Client: My target is an HPt domain-containing protein from an unclassified Reichenbachiella, possibly just one domain: MMNLNYFNTLFPNQPEIIETVIDLTISEFPQFKRDVKRCVKKVDKVGLKKLAHKWQYTAKILGINEVWNNLDAFRECEKLGERRIKQLTTSVITQLEVVVDKLHELRVSA

My starting design is a 65-residue minibinder: VPSSREEERKILRALLREVLFDADEDDEGEVVKLIEKAIEALEGSDGGESARRILEFVKEFREAQ

Predicted starting complex, target first:
């Protein structure tokens, strides 16, 4: 799921950058889950759009194409129905849970 | 010029946190300026090169949007 080819091209010989990105992603993910669930309950489409844009940076740098694509759908969040929003947000959270577990493994093995 | 490696790591972490998590789309121009100031403050150190690469990442992301 995760692909670091883009990172390695942009940040050659800079392992401190990926280490920091890993640490921040791990530490920030619980708040992202809370924020997304709150926005879904309140049907806060502006908030979902902002959250999605921010996490597309993380999806880009870690090369998580499926998460990137699901987040990109929120550019036109106002055109999404509540069922589609719930489907997309559930998929993103589930996929990021898998990624965060992998990030924990990378920290231990490094 | 920061006096220690630990201060450089704190600056880079703050930049990455701002880029990845804190700034929204409307503030991205201000984030670019923040990174540029950090590059100046870290000039002559390994942290300065890292900050330059963070700036490139932000610019490439914005161009791809």
């Amino acid at each position: 799921m995760m692909n670091l080819n883009y990172f390695n091209t942009l940040f050659p010989n800079q392992p401190e950058i990926i280490e920091t990105v890993i640490d921040l992603t791990i530490s920030e993910f619980p708040q992202f889950k809370r924020d997304v669930k709150r926005c879904v309950k309140k049907v806060d489409k502006v908030g979902l759009k902002k959250l999605a844009h921010k996490w597309q940076y993380t999806a880009k740098i870690l090369g998580i194409n499926e998460v990137w694509n699901n987040l990109d759908a929120f550019r036109e969040c106002e055109k999404l129905g509540e069922r589609r929003i719930k489907q997309l947000t559930t998929s993103v959270i589930t996929q990021l849970e898998v990624v965060v577990d992998k990030l924990h493994e990378l920290r231990v093995s490094a | 010029v920061p006096s220690s490696r630990e201060e450089e790591r704190k600056i880079l972490r703050a930049l990455l946190r701002e880029v990845l998590f804190d700034a929204d789309e409307d503030d991205e121009g201000e984030v670019v300026k923040l990174i540029e100031k950090a590059i100046e403050a870290l000039e002559g150190s390994d942290g300065g090169e890292s900050a330059r690469r963070i700036l490139e990442f932000v610019k490439e992301f914005r161009e791809a949007q």

How does it sit?

Consultant: Binder helix 1 lies against target I17, T20, V21 and L24. Helix 2 meets target H53 and Y57, while helix 3 runs from target F11 past Y57 toward R75. Every structure and outcome here is computed; nothing has been made or measured. Each variant modifies the incumbent, the best design so far.

Client: Binder E49 grazes target Q14, and Q65 hydrogen-bonds to target R75. What do E49K and Q65E do?

Consultant: They impair predicted binding. K49 finds no steady partner, and E65 bonds to target H53 instead. Binder E28 loses its hydrogen bonds to target H53 and Y57, a possible cost.

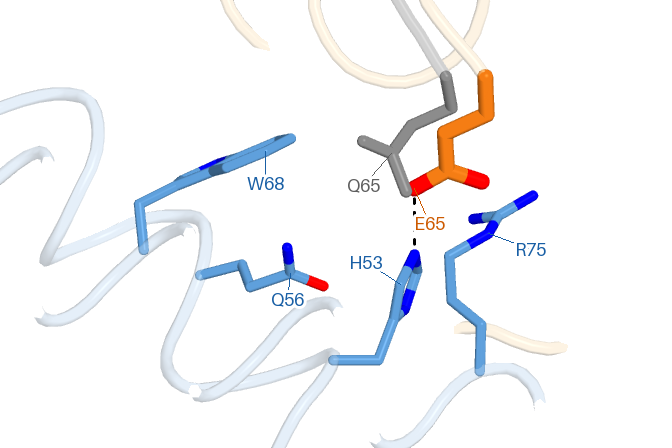
Q65E near target H53 and R75, with the old side chain gray, the new orange and target residues blue. Throughout, dashed lines are the polar contacts of just the one model drawn; the text goes by what most predictions agree on, which may be fewer bonds.

Client: Binder E60 hydrogen-bonds to target Y6. Is E60Q with E49L bad news?

Consultant: Yes, modelled binding suffers. L49 still only grazes target Q14, and Q60 loses the bond, perhaps because an amide accepts a hydrogen bond less strongly than a carboxylate.

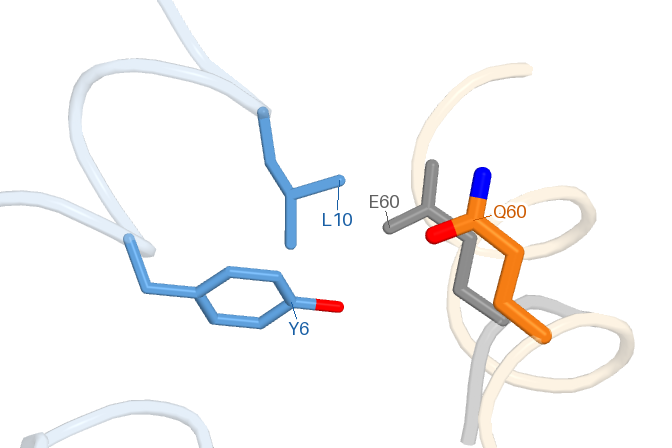
E60Q beside target Y6 and L10.

Client: Binder D22 brushes target K54, and F61 rests on target H53, Q56 and Y57. D22W with F61L: keep, cut or indifferent?

Consultant: Cut; predicted binding worsens greatly. W22 adds little contact, and L61 touches target Y57 and K60 but leaves H53 and Q56. Leucine may fill this site poorly, though either substitution could be responsible.

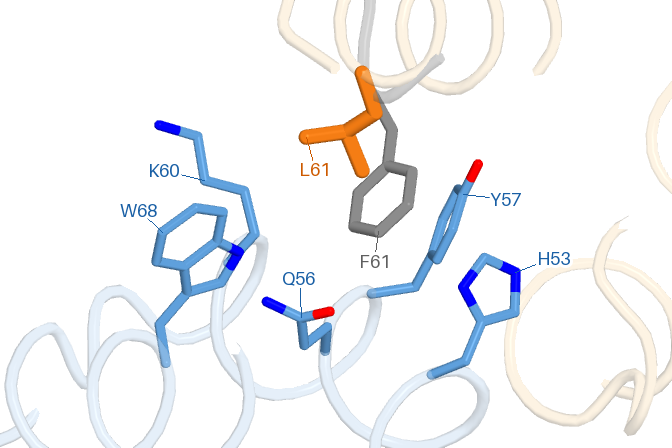
F61L among target H53, Q56, Y57 and K60.

Client: Binder L20 sits against target V21 and Y57. Does L20Q, with E49Y at the edge, hurt or help?

Consultant: It hurts badly in the model, leaving no reliable pose. A polar amide plausibly suits that hydrophobic patch poorly.

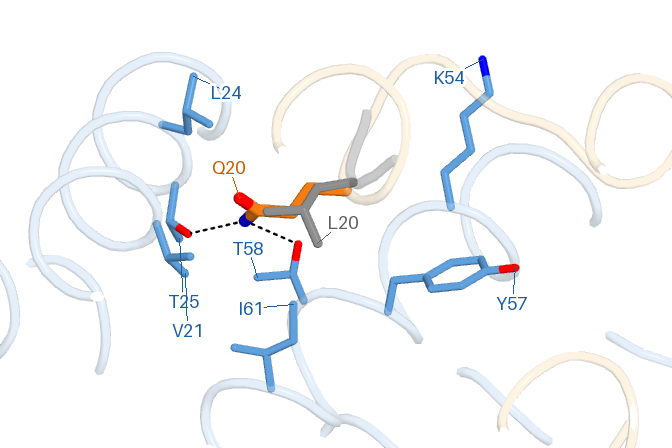
L20Q near target V21 and Y57.

Client: At those same leucine and phenylalanine sites, does L20D with F61Y retain, exceed or fall short of the incumbent's binding?

Consultant: It is predicted to fall far short, with no dependable placement. Burying a charge at binder position 20 is probably costly, which leaves the tyrosine hard to judge.

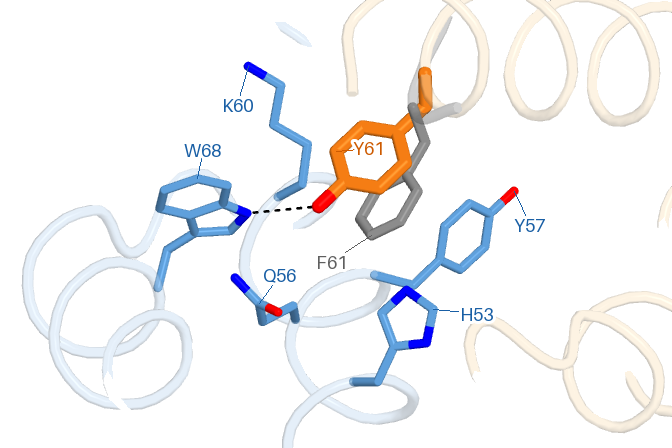
F61Y near target H53, Q56 and Y57.

Client: Binder E25 touches target H53, and R53 lies on target F11. Would ordering E25A with R53E give me a better binder?

Consultant: No, a much worse one is expected. The pose shifts, A25 bonds to target H53 through its backbone, and E53 has no steady contact. Glutamate may be a poor replacement for arginine against an aromatic ring.

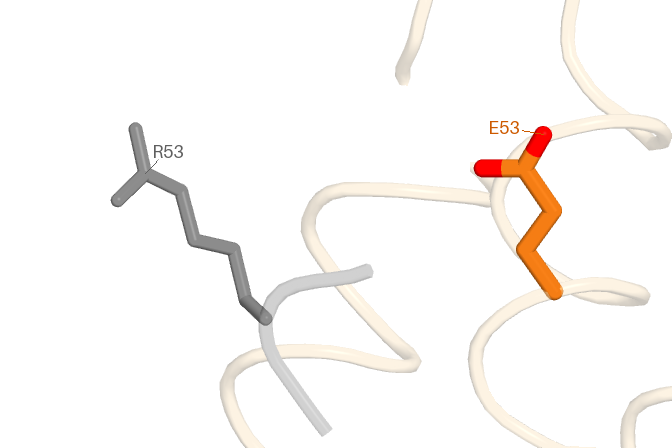
R53E, with the old binder laid onto the new pose and no target residue near enough to draw.

Client: Binder R9 skims target E16. Explain the effect of R9D with E25Q, again beside target H53.

Consultant: Computed binding weakens. Q25 moves to target K54 and Y57, while D9 puts a negative charge near target E16, where repulsion is likely.

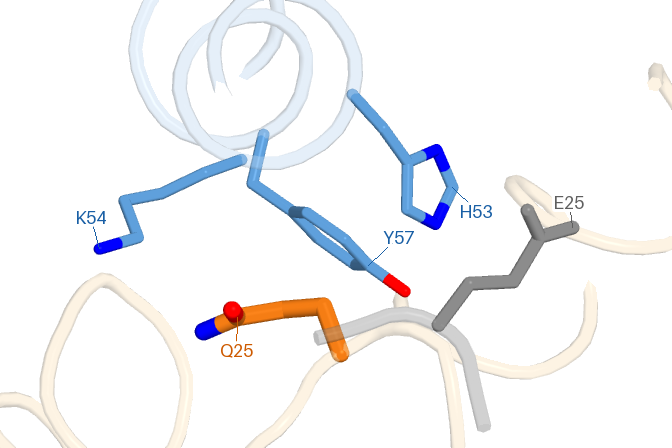
E25Q near target H53, K54 and Y57.

Client: Binder F21 contacts target L24, E28 and W55, and its backbone bonds to target K54. Is F21V bad news, paired with Q65N by target R75?

Consultant: No, good news: predicted binding rises, and this becomes the incumbent. V21 touches only target E28, while N65 keeps the bond to target R75 and also nestles against it. A smaller residue at 21 may seat more easily, but the contacts don't clearly explain the gain.

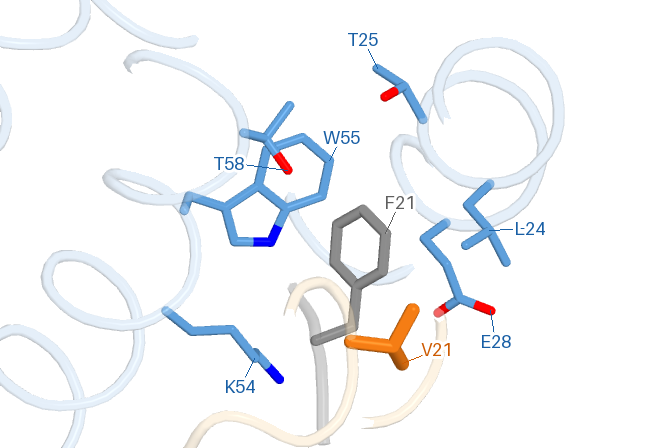
F21V near target L24, E28, K54 and W55.

Client: Binder R9 now lacks a steady partner, and L16 lies on target I17 and T20. Your call on R9K with L16F?

Consultant: Cut; modelled binding worsens. K9 barely reaches target E16. F16 spreads over target F11, I17, V21 and I61 but leaves T20, so wider contact need not mean better fit.

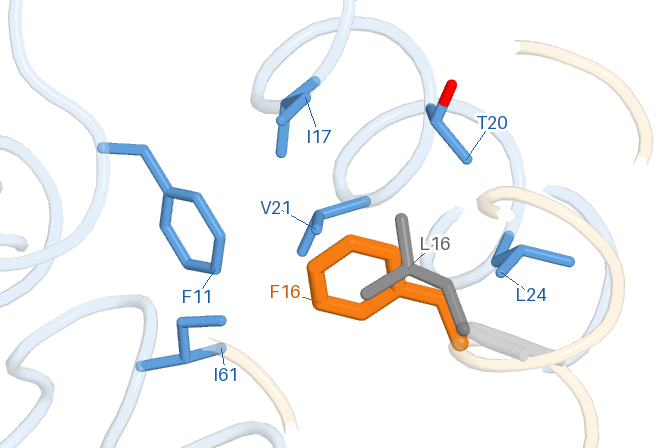
L16F among target F11, I17, T20 and V21.

Client: Binder R17 touches target L24 and forms a salt bridge with target E28. Binder F57 sits among target Y6, L10, Y57, K60 and I61. Do R17K and F57M hurt or help?

Consultant: They hurt predicted binding severely, and no trustworthy pose emerges. Methionine may not replace the broad ring, and lysine may bridge less well.

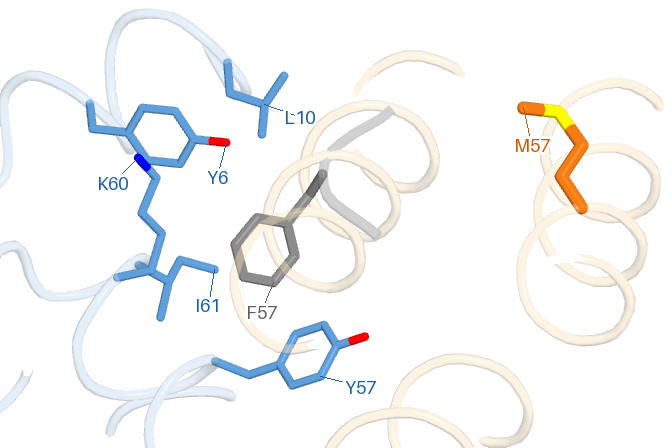
F57M near target Y6, L10, Y57 and I61, with the variant laid onto the earlier pose.

Client: Binder E28 bonds to and leans on target H53 and Y57, while L20 covers target V21 and Y57. How does L20A with E28R compare?

Consultant: It falls far short in the prediction, without a credible pose. Alanine probably leaves a gap, and arginine cannot accept glutamate's hydrogen bonds.

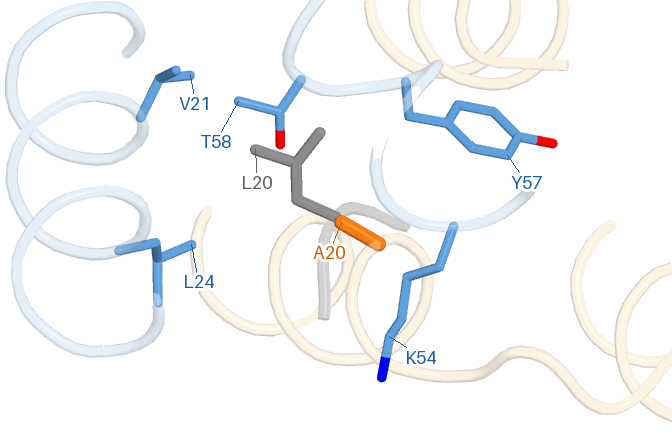
L20A near target V21 and Y57, with the variant laid onto the earlier pose.

Client: Binder V21 touches target E28, and R53 still meets target F11. Should I order V21A with R53K?

Consultant: No, expect a far worse binder, with no convincing placement. Alanine may be too small, or lysine may lack the flat surface arginine offers a ring.

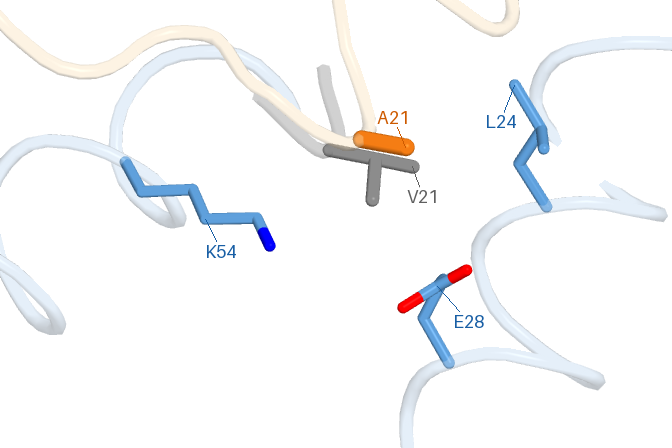
V21A near target L24, E28 and K54.

Client: What about L16Q, over target I17 and T20, with E28N, at target H53 and Y57?

Consultant: They greatly impair predicted binding, and the pose is uncertain. Glutamine brings polarity to a largely hydrophobic surface, and asparagine may be too short for glutamate's bonds.

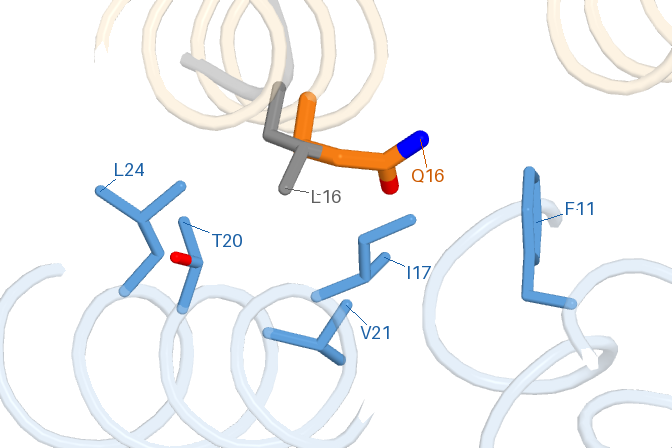
L16Q near target I17, T20 and V21.

Client: Binder S50 hydrogen-bonds to target Q14, and F61 now also reaches target W68. Are S50P and F61M bad news?

Consultant: No, the prediction is about neutral, so the incumbent stays. P50 trades the bond for packing against target Q14 and I17. M61 contacts target Q56, Y57, K60 and W68. Gains and losses may cancel.

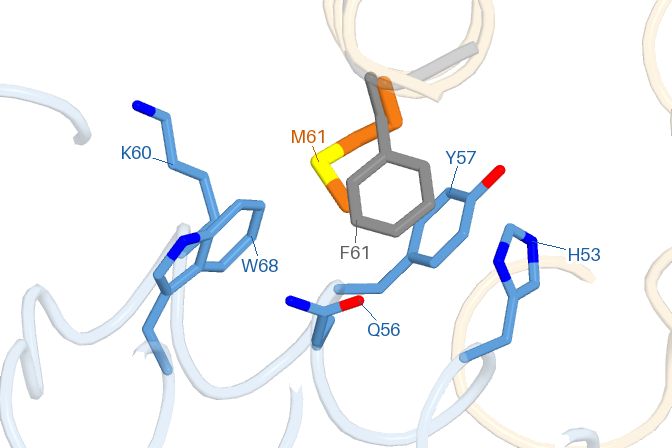
F61M among target Q56, Y57, K60 and W68.

Client: Binder R53 rests on target F11, and V58 grazes target Y57. Keep or cut R53Y with V58Y?

Consultant: Cut; computed binding drops sharply. Y53 touches target F11, P12 and Q14, and Y58 presses on target Y57. Binder E28 loses its bonds to target H53 and Y57, suggesting the added bulk disturbs that region.

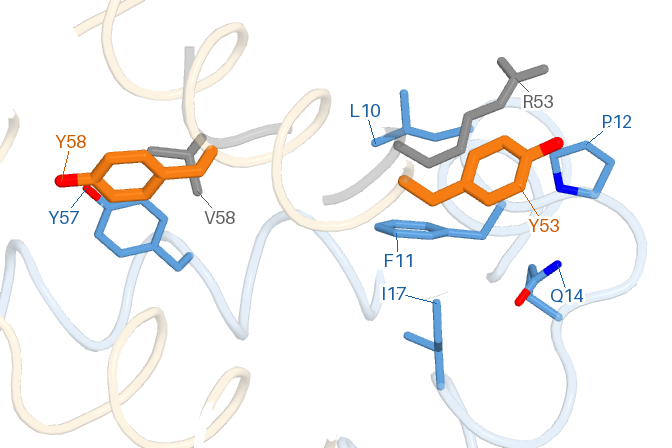
R53Y and V58Y near target F11, P12, Q14 and Y57.

Client: Binder N65 holds target R75, and F61 covers target H53, Q56, Y57 and W68. Does F61M with N65Q hurt or help?

Consultant: It helps predicted binding and becomes the incumbent. M61 settles as before. Q65 bonds to target H53 and Q56, with its backbone holding target R75, and binder A64 gains target W68. Flexible methionine may make room for the longer amide.

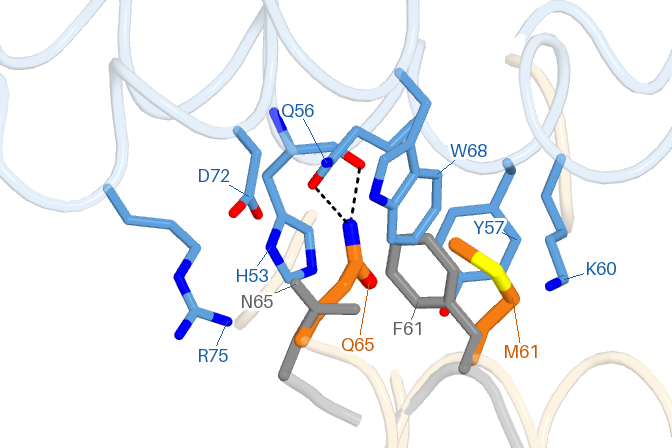
N65Q and F61M near target H53, Q56, W68 and R75.

Client: Binder D26 has no steady contact, while Q65 makes that network. Does D26T with Q65N match the incumbent?

Consultant: It falls short in the model. T26 also lacks a partner, and N65 keeps only the backbone bond to target R75. Beside M61, asparagine seems too short to reach target H53 and Q56.

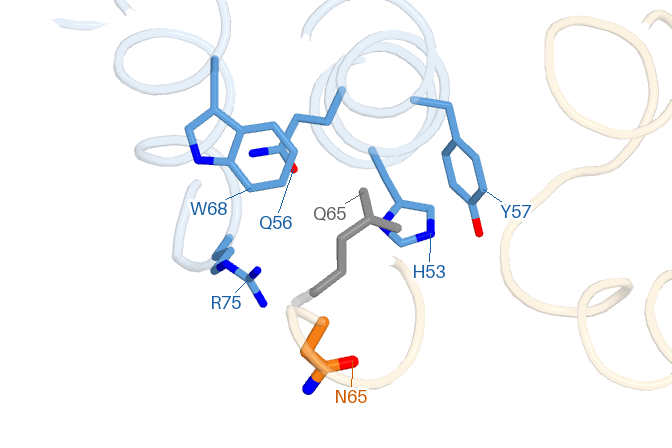
Q65N near target H53, Q56 and R75.

Client: Binder R5 brushes target E16, and A23's backbone bonds to target K54. Is R5E with A23D worth ordering?

Consultant: No, it is predicted to be worse. Neither new residue holds a steady contact. Aspartate may reshape the loop, and target E16 may repel the glutamate.

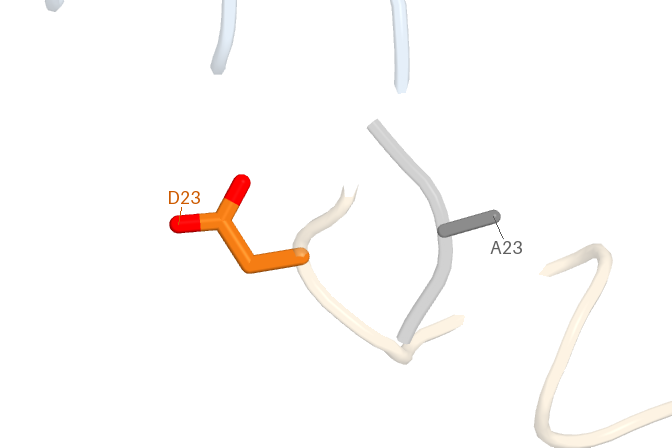
A23D, with the old binder laid onto the new pose and no target residue near enough to draw.

Client: Binder A64 touches target W68. What does A64I do alongside A23Q, at that bond to target K54?

Consultant: Predicted binding is essentially unchanged, so neither is kept. Q23 lies against target K54 and Y57, and I64 retains target W68 while adding a backbone bond to target R75. The backbone bond to target K54 from binder V19 gives way to one from V21, so contacts may simply be traded.

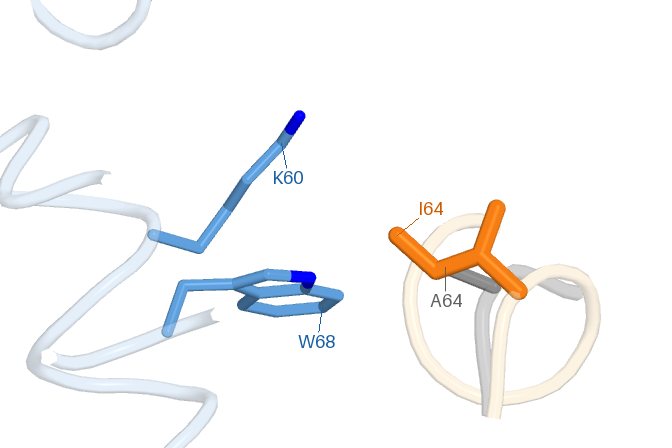
A64I beside target K60 and W68.

Client: Which design comes out best?

Consultant: The one carrying F21V and F61M, with Q65 restored. It is predicted to bind far better than the start, with a confidently modelled interface: VPSSREEERKILRALLREVLVDADEDDEGEVVKLIEKAIEALEGSDGGESARRILEFVKEMREAQ

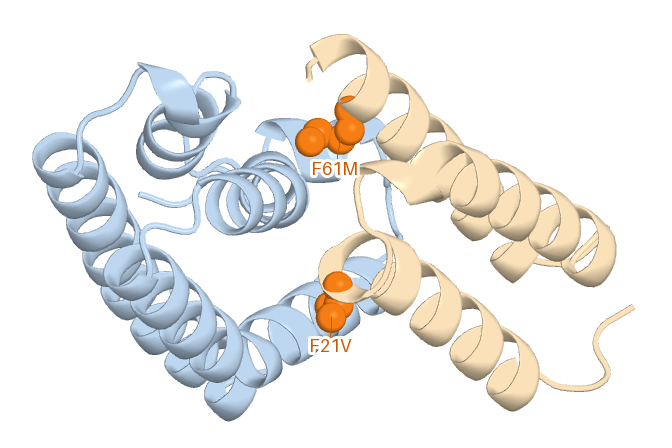
The final complex, with the target pale blue, the binder pale orange and side chains differing from the start as orange spheres.

Client: So what does this target want?

Consultant: Substitutions came in pairs, so individual roles are inferred. The predictions favor leucines at binder positions 16 and 20 over target I17, T20, V21 and Y57, valine at 21, and phenylalanine at 57 between target Y6, L10 and I61. They favor methionine at 61 by target W68, together with glutamine at 65 reaching target H53 and Q56.

Around that core, they favor binder R17 against target E28, binder R53 on target F11, and binder glutamates at 28, for target H53 and Y57, and 60, for target Y6. They disfavor polar or tiny residues at binder position 20, acids facing target E16, and added bulk that costs binder E28 its hydrogen bonds.